Side-chain changes in a minibinder against antirestriction protein

Target, antirestriction protein: MIITHASAERITEVKARSPYALFLKGCLFFAAEGNEYNLAGECNYQYNLEVNNIIDVESFFSHHDIAEQAVQQVIELVRDDLEIEASDEEIAELLSNESSIRDFEFNGYDDEGEADWAIQQYQGILAHKLGYDCAKSSDEQGVIYIAYCVDREMQEVEC

Starting binder: MSVMELAEEIASVMPGFKEGREILEMAREALASNPTEEEIEELREMLKDILKQIRIQGLFRKLRH

The two are predicted to dock like this:
Amino acid sequence: MIITHASAERITEVKARSPYALFLKGCLFFAAEGNEYNLAGECNYQYNLEVNNIIDVESFFSHHDIAEQAVQQVIELVRDDLEIEASDEEIAELLSNESSIRDFEFNGYDDEGEADWAIQQYQGILAHKLGYDCAKSSDEQGVIYIAYCVDREMQEVEC
Amino acid sequence: MSVMELAEEIASVMPGFKEGREILEMAREALASNPTEEEIEELREMLKDILKQIRIQGLFRKLRH
């Protein structure tokens, strides 16, 4: 399956976690081929990624135990980054789209929208740590694919 | 772009992130500390890299308000 990312800049390297930019986690947001979800903004460059092993975020804990090392690692990353008052199970519900960040107290972000964006990036990171090519998630804008792209090759294509 | 122009651009595209405000304060403090030309250029390069990653990782779509 081919998924497409629109970028305002030419991609030579995707980086995660620099000083003063911890909100940058190395995830890119993709649409299915022919879907304009990720093309609604600045589209100076386009990148294709081939993905075969996709997990729906709502299915994370149908296929994986919350006690798995990868899941526990991501739960701790979420807890520390969002500075969120939540149990492991509650964070798992955020990662699987069973709960909304607006129902929680957090201090790592000022805006619920940015906190939700961080959760989506952690969905991509969790999918990667579990051995998938990307995560699949749905929101009010449609279906989106989240992939961890640090050290990952993509094909630049004509916009 | 100057250090302050870069810091202001980063903060303006990321208004809900603490790091945007922290970048502005850090840039102001760094410039007030009588930095060398080398220190100014290192700071500019760090800020350029951050802004480039913001433009690559597509955060603009979630933060348009």
């Amino acid at each position: 399956m081919i998924i497409t990312h629109a970028s305002a800049e030419r991609i030579t390297e995707v980086k995660a976690r620099s000083p003063y930019a911890l909100f940058l986690k190395g995830c890119l947001f993709f649409a299915a081929e022919g879907n304009e979800y990720n093309l609604a903004g600045e589209c100076n460059y386009q990148y294709n990624l081939e993905v075969n092993n996709i997990i729906d975020v709502e299915s994370f804990f149908s296929h994986h135990d919350i006690a798995e090392q990868a899941v526990q690692q991501v739960i701790e990353l979420v807890r520390d980054d969002l500075e969120i008052e939540a149990s492991d199970e509650e964070i798992a519900e955020l990662l699987s789209n069973e709960s909304s960040i607006r129902d929680f107290e957090f201090n790592g972000y000022d805006d619920e929208g940015e906190a939700d964006w961080a959760i989506q990036q952690y969905q991509g990171i969790l999918a990667h740590k579990l051995g998938y090519d990307c995560a699949k998630s749905s929101d009010e804008q449609g279906v989106i694919y989240i992939a961890y792209c640090v050290d990952r090759e993509m094909q630049e294509v004509e916009c | 772009m100057s250090v302050m122009e870069l810091a202001e651009e980063i903060a303006s595209v990321m208004p809900g992130f603490k790091e945007g405000r922290e970048i502005l304060e850090m840039a102001r403090e760094a410039l007030a500390s009588n930095p060398t030309e080398e220190e100014i250029e290192e700071l500019r390069e760090m800020l350029k890299d951050i802004l480039k990653q913001i433009r690559i990782q597509g955060l603009f779509r979630k933060l348009r308000h």

All structures here were predicted, and all shifts in binding were computed from them rather than measured.

1. When I54E and R64K were engineered into the starting binder, the first template, the target was predicted to find it a looser partner. The variant could not be placed reliably. Binder Ile54, in the third helix, had rested on target Phe23 and Leu24, while binder Arg64 had no lasting contact. A carboxylate against that hydrophobic patch was the likelier cause, though the changes were not separated.

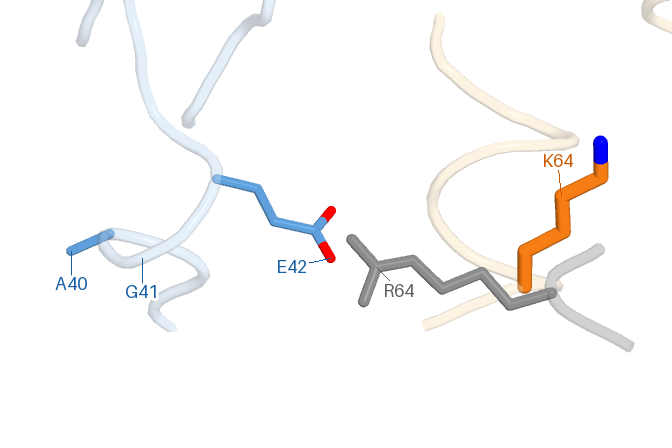
R64K is shown with target Ala40, Gly41 and Glu42, with the old side chain gray, the new one orange and the target's residues blue. Each close-up shows one of several predicted models, with close polar atoms joined by dashes; some don't hold up in repeat predictions, and the text doesn't count them.

2. Predicted binding after G16A and I56L was worse than that of the template. The binder's loop residue Gly16 had formed a backbone hydrogen bond with target Asp110, which alanine only grazed. Binder Leu56 kept isoleucine's contacts with target His5 and Ile11, but binder Gln53 and Gln57 left target Val14. Either a stiffer loop or the altered branching could have disturbed the fit.

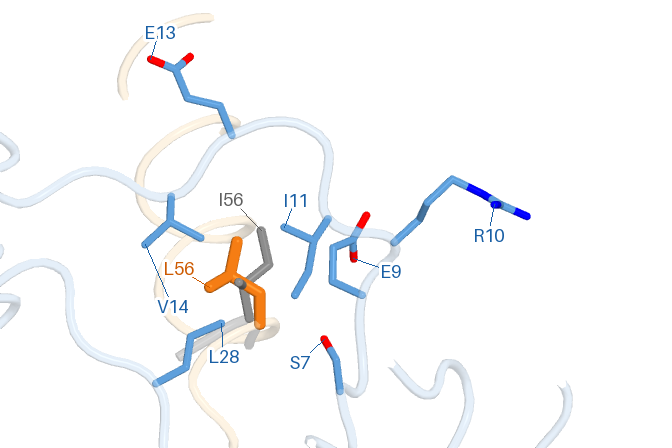
I56L is shown among target Glu9, Ile11, Val14 and Leu28.

3. The I50V and I54V variant was built from the template and was modelled as the weaker binder. Each change removed a carbon from the third helix. Binder Val50 still met target Ala21, while binder Val54 kept target Phe23 but lost Leu24. The backbone bond to target Asp110 also disappeared. Trimming both side chains together may have left this helix face too loosely packed.

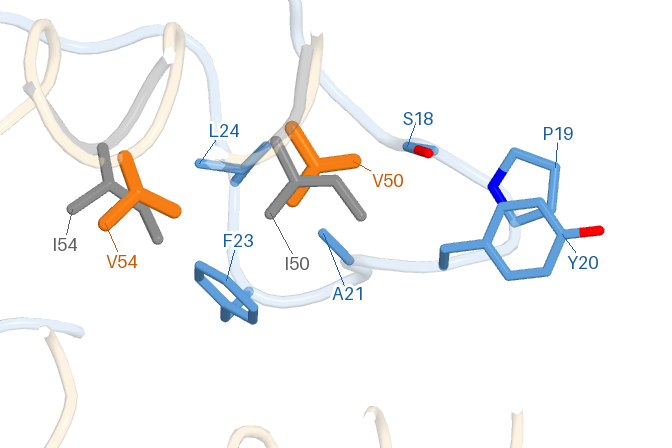
I50V and I54V are shown with target Tyr20, Ala21, Phe23 and Leu24.

4. The binder was changed by M14I, E19S and I54Y, and predicted binding was impaired. Binder Met14 and Glu19 had both touched target Phe23; isoleucine instead brushed target Trp117, and serine hydrogen-bonded to target Glu114. Binder Tyr54 kept target Phe23 but exchanged Leu24 for Ala21. The whole binder shifted, perhaps to accommodate the larger ring, and lost its backbone bond to target Asp110.

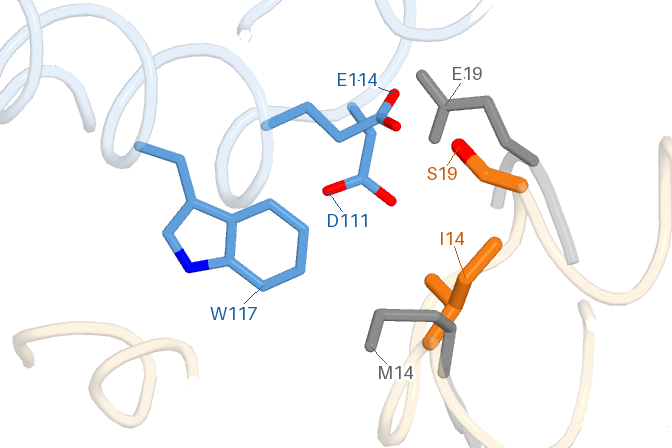
E19S and M14I are shown with target Asp111, Glu114 and Trp117, with the old binder laid onto the new pose.

5. With I23V, K52W and G58L engineered in, the binder was predicted to be a far looser partner. No dependable bound arrangement emerged. In the template, binder Ile23 had touched target Tyr20, binder Lys52 had lain against target Glu9, and binder Gly58 had skimmed target Trp117. Losing a positive charge beside an acid, or adding bulk in place of a loop glycine, might have been costly.

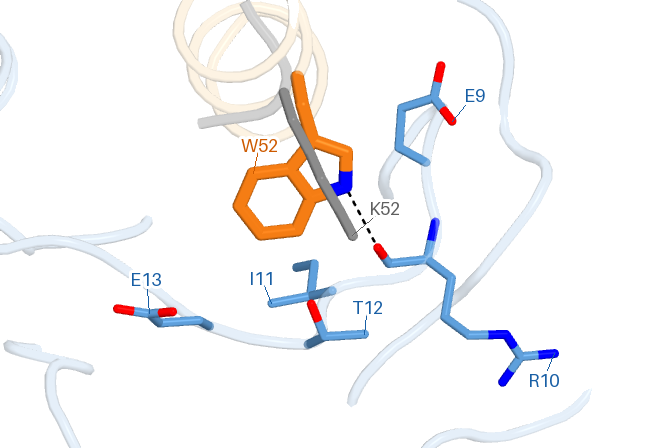
K52W is shown beside the target stretch from Glu9 to Glu13.

6. Computed binding after E19Q, M26V and L63K was on par with that of the template, which was retained. Binder Gln19 kept target Phe23, left Tyr20 and hydrogen-bonded to target Asp81, possibly an even exchange. Binder Val26, also in the second helix, reached target Tyr20 as methionine had. Neither leucine nor lysine at binder position 63 held a steady contact.

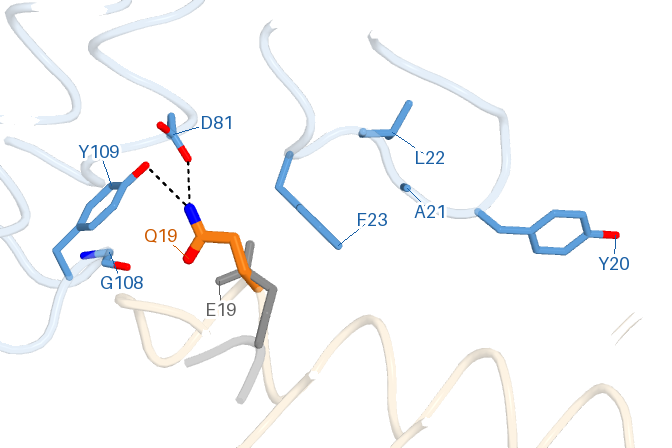
E19Q is shown with target Tyr20, Phe23 and Asp81.

7. The E19A, L59G and K62R variant was predicted to be the stronger binder, and it became the template. Binder Ala19 kept target Phe23 while giving up Tyr20. In the binder's tail, Gly59 lost leucine's contact with target Trp117, and Arg62 traded lysine's hydrogen bond to target Gln120 for a backbone bond to target Gln141. With the backbone bond to target Asp110 also gone, the contacts did not readily explain the gain. Glycine may have let the tail settle differently.

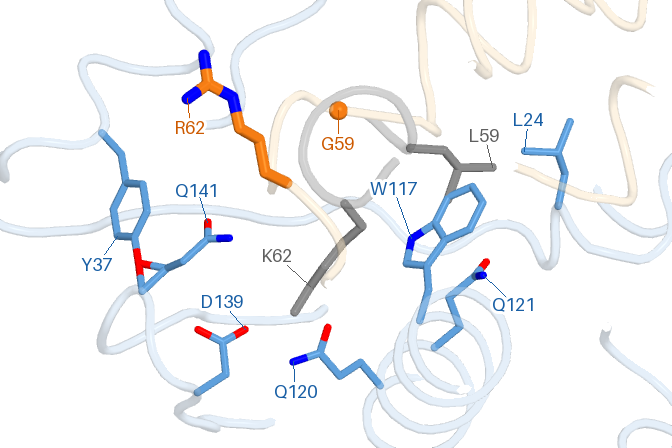
K62R and L59G are shown with target Trp117, Gln120, Asp139 and Gln141.

8. The binder was changed by F17W, R61E and L63F; predicted binding was enhanced, and all three were carried forward. Binder Trp17 laid a larger ring on the same target residues, Glu114 and Trp117. Binder Leu63 had met only target Trp117, whereas phenylalanine also covered Gly113, Asp116 and Gln120 on that helix. Binder position 61 gave up target Ile144 and a salt bridge to Asp139, settling against target Ala40 and Gly41. Broader aromatic packing plausibly outweighed that loss.

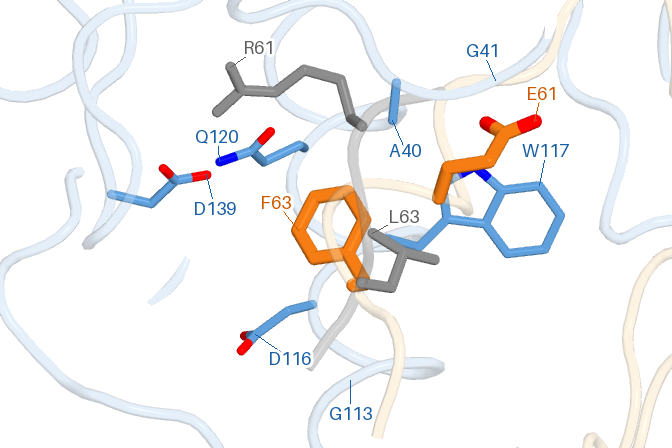
L63F and R61E are shown with target Ala40, Trp117, Gln120 and Asp139.

9. When K18D, A19L and E61I were introduced, the target was predicted to find the binder a looser partner. Binder Lys18 had hydrogen-bonded to the backbone of target Asn107 and lain along that loop. Aspartate put negative charge beside target Asp110 and Asp111, and the pose shifted, with binder Arg21 losing its salt bridge to target Asp110. Repulsion seemed likely to have outweighed the new packing of binder Leu19 on target Tyr20 and Ala21, and of binder Ile61 on target Trp117.

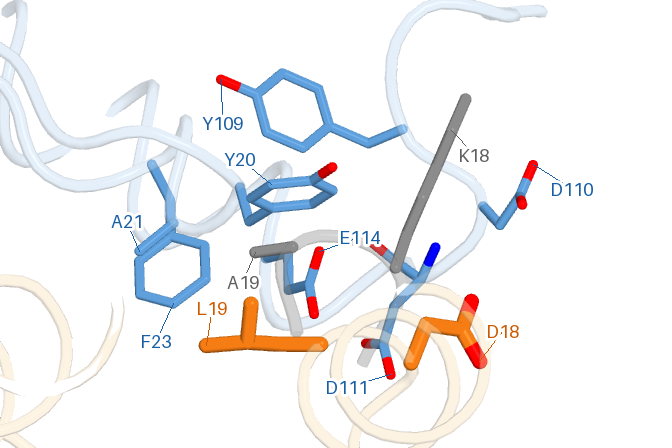
K18D and A19L are shown with target Tyr20, Phe23, Asp110 and Asp111.

10. Modelled binding after G16N, K18T and Q53F was far worse than that of the template. The bound position was too uncertain to read new contacts. Binder Gly16 had only grazed target Asp110, but binder Lys18 had hydrogen-bonded to the target's backbone at Asn107, as had binder Gln53 at target Glu13 and Lys15. Threonine probably lacked the reach for such bonds, and phenylalanine had no polar group to offer.

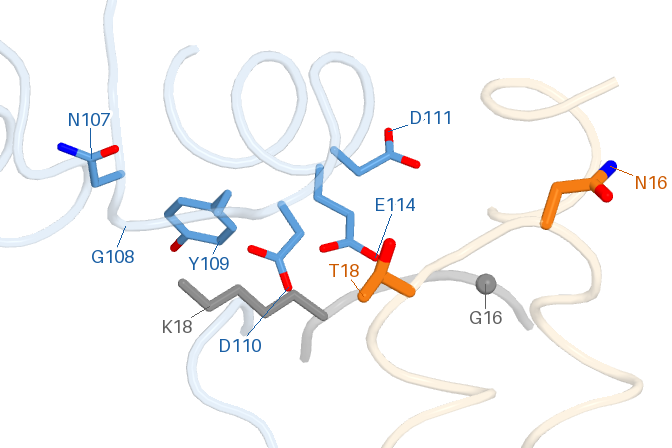
K18T and G16N are shown with target Asn107, Asp110 and Glu114.

11. The K18R, I54L and F63Y variant was computed to be neither stronger nor weaker, and the template stayed. Binder Arg18 kept the bond to target Asn107 and formed a salt bridge with Asp110, but lost the backbone bond to target Glu114. Binder Leu54 still covered target Phe23 and Leu24. Binder Tyr63 preserved the ring's packing and added a hydrogen bond to target Gln120. Each change conserved its side chain's character, which may explain the tolerance.

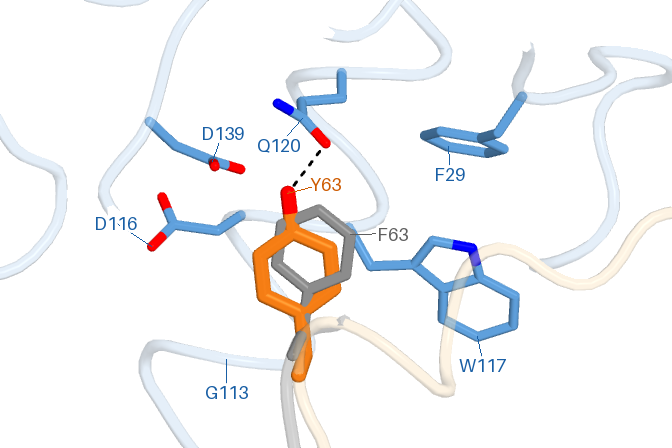
F63Y is shown with target Gly113, Asp116, Trp117 and Gln120.

12. The binder was changed by Q53T, R55A and F60V, and a large predicted impairment followed. No trustworthy complex was obtained. Binder Gln53 had bonded to the backbone of target Glu13 and Lys15, binder Arg55 had paired with target Glu9, and binder Phe60 had leaned on target Trp117. Shortening all three probably sacrificed hydrogen bonding, charge pairing and aromatic packing at once.

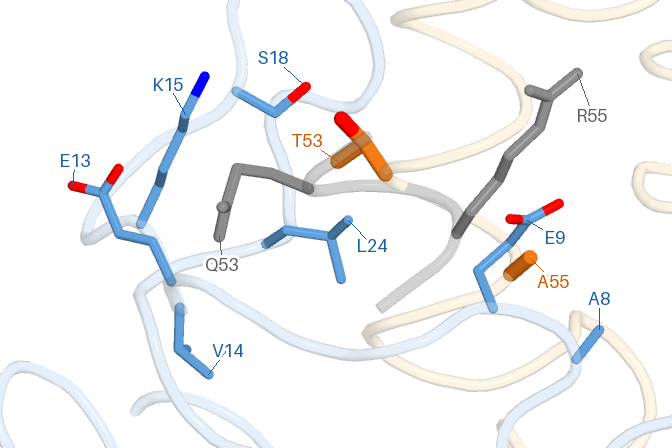
R55A and Q53T are shown with target Ala8, Glu9, Glu13 and Lys15.

13. Engineering in I23E, I54T and R62L gave the target a much looser predicted partner. The variant found no convincing placement. Binder Ile23 and Ile54 had both covered target Phe23, so acidic and polar replacements probably suited that ring poorly. Binder Arg62 had formed a salt bridge with target Asp139 and a hydrogen bond to the backbone of target Asn38, neither possible for a leucine side chain.

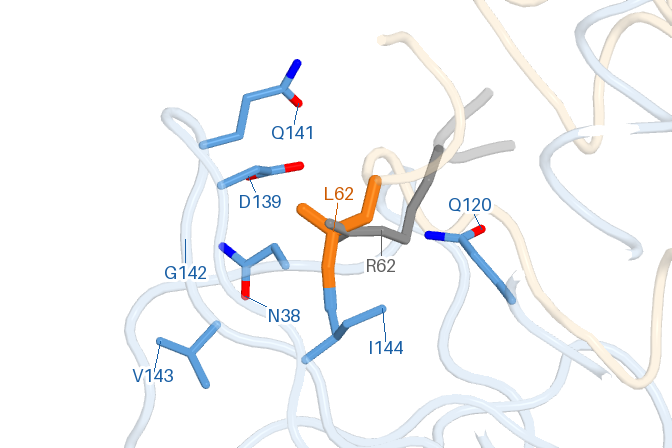
R62L is shown with target Asn38, Asp139, Gln141 and Ile144.

14. Predicted binding after M46E and I54V was better than that of the template, and this variant replaced it. Binder Glu46, in the third helix, kept methionine's packing against target Tyr20 and added a hydrogen bond to target Ser18. Binder Val54 again held target Phe23 and lost Leu24, which binder Gln53 picked up. Since I54V had also appeared in the weaker third variant, the new polar bond was an appealing explanation, although both the template and the companion change differed.

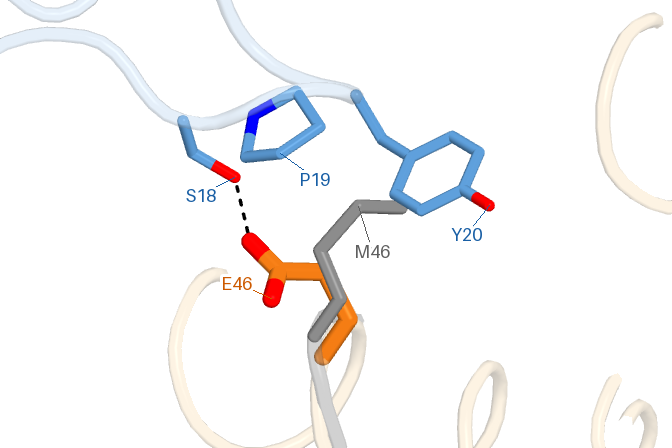
M46E is shown with target Ser18, Pro19 and Tyr20.

15. The M26I, I50L and R62Y variant, built from the new template, was modelled as a far weaker binder. Binder Ile26 stayed on target Tyr20, while binder Leu50 kept target Ala21 and moved from Tyr20 to Leu24. Binder Tyr62 touched only target Ala40, abandoning arginine's salt bridge with target Asp139 and its contacts with Gln141 and Ile144. That lost anchor seemed the main cost, though binder Glu46 also lost its bond to target Ser18.

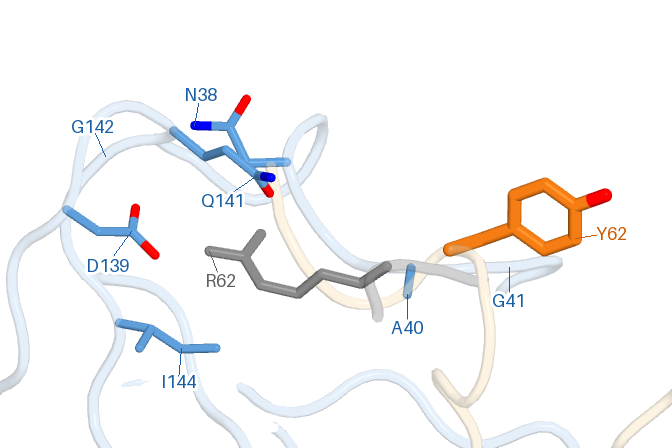
R62Y is shown with target Ala40, Asp139, Gln141 and Ile144.

16. The binder was changed by Q57V and F60M, with impaired binding as the computed result. Binder Gln57, at the end of the third helix, had hydrogen-bonded to target Gln121 and the backbone of Cys27. Valine offered only nonpolar contact, with target Leu28, Phe29 and Trp117. Binder Met60 met target Trp117 as phenylalanine had. The added packing apparently did not repay the loss of the amide and the ring.

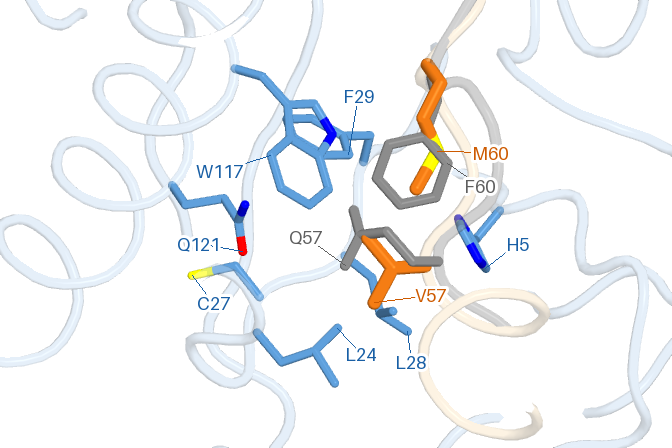
Q57V and F60M are shown with target Cys27, Leu28, Phe29, Trp117 and Gln121.

17. Once K52I, V54A and E61P were engineered in, the binder was expected to be a far looser partner. Binder Ile52 lost lysine's contact with target Glu9, and binder Ala54 scarcely reached target Phe23. Binder position 61 moved from the edge of target Ala40 onto Trp117. The pose shifted, and binder Arg62 came away from target Asp139 and Gln141. Proline may have redirected the tail, while alanine was probably too small.

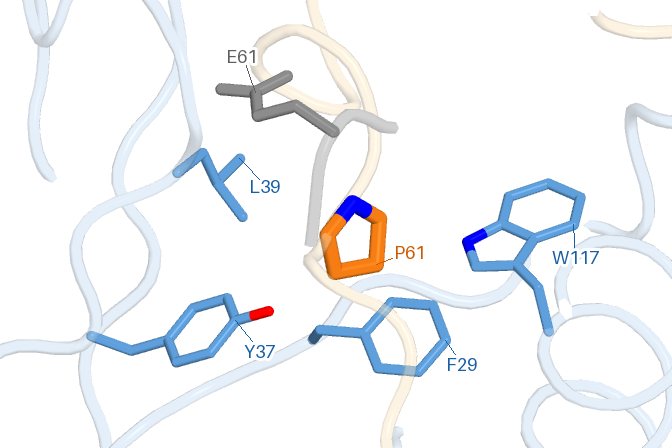
E61P is shown with target Phe29, Tyr37, Leu39 and Trp117, with the old binder laid onto the new pose.

18. Predicted binding after Q53E and F63S was far worse than that of the template. Binder Glu53 kept its packing and the bond to target Lys15 but lost the one to the backbone of target Glu13, consistent with a carboxylate's inability to donate a hydrogen bond. Binder Phe63 had covered target Phe29, Asp116, Trp117 and Gln120, whereas serine merely brushed target Gly113 and Glu114. Removing the ring was plausibly the larger loss.

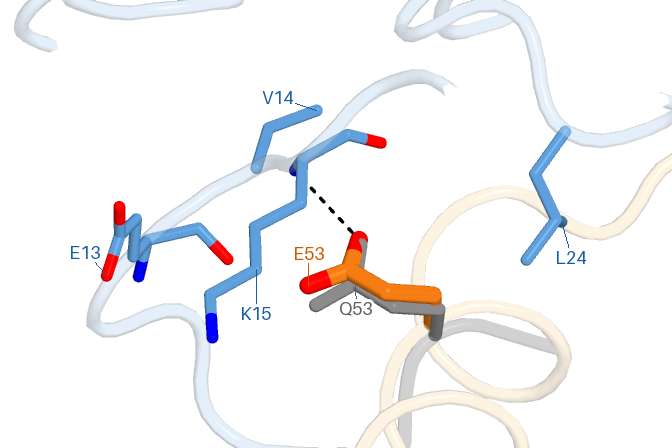
Q53E is shown with target Glu13, Val14, Lys15 and Leu24.

19. The K18T, R21I and F60L variant was computed to bind much more weakly than the template. Binder Thr18 hydrogen-bonded to target Glu114 but lost lysine's bonds to the backbone of target Asn107 and Gly108. Binder Ile21 made no stable contact where arginine had paired with target Asp110, and binder Glu22 now sat near that acid. Binder Leu60 remained on target Trp117. Stripping positive charge from the second helix was the likeliest cause.

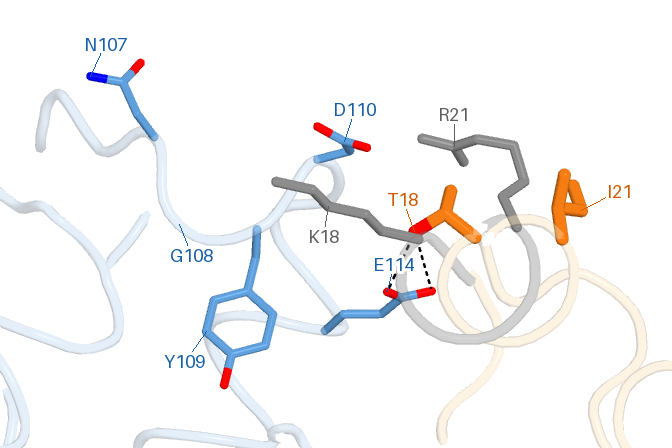
K18T and R21I are shown with target Asn107, Gly108, Asp110 and Glu114.

The best design was variant 14, which carried F17W, E19A, M46E, I54V, L59G, R61E, K62R and L63F. It was predicted to bind far better than the starting binder, with a confidently modelled interface.

Final binder: MSVMELAEEIASVMPGWKAGREILEMAREALASNPTEEEIEELREELKDILKQVRIQGGFERFRH

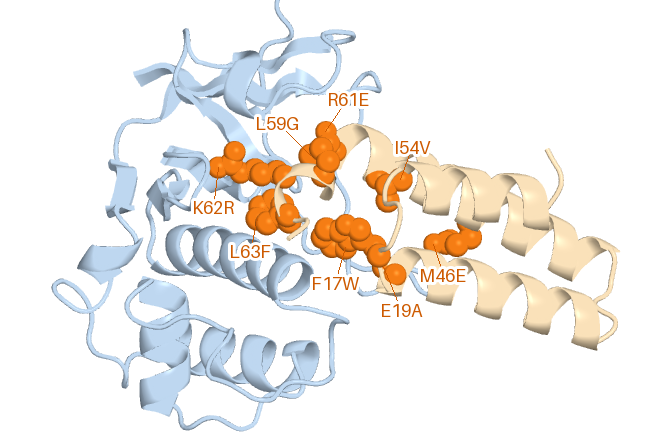
The final complex is shown with the target pale blue, the binder pale orange and side chains that differ from the start as orange spheres.

Every variant combined changes, so the preferences at single positions remained inferences. The predictions favored long, positive binder side chains facing the target's acids: lysine or arginine at 18 and arginine at 21 for target Asp110, Lys52 and Arg55 for target Glu9, and Arg62 for target Asp139. They favored aromatic rings at binder positions 17, 60 and 63 around target Trp117. Target Tyr20, Ala21 and Phe23 suited nonpolar cover from binder positions 14, 19, 23, 26, 43, 50 and 54, with valine, isoleucine or leucine at 54. At the edge of that patch, binder Glu46 could both pack and hydrogen-bond, while binder Gln53 and Gln57 supplied amides for the target's backbone.

The predictions disfavored variants that put acid at binder position 18, removed the basic anchors, replaced either glutamine, or placed a polar, tiny or aromatic residue at 54. In the binder's tail, glycine at 59 accompanied a predicted gain, whereas leucine at 58, proline at 61 and loss of the ring at 63 accompanied large predicted losses and appeared best avoided.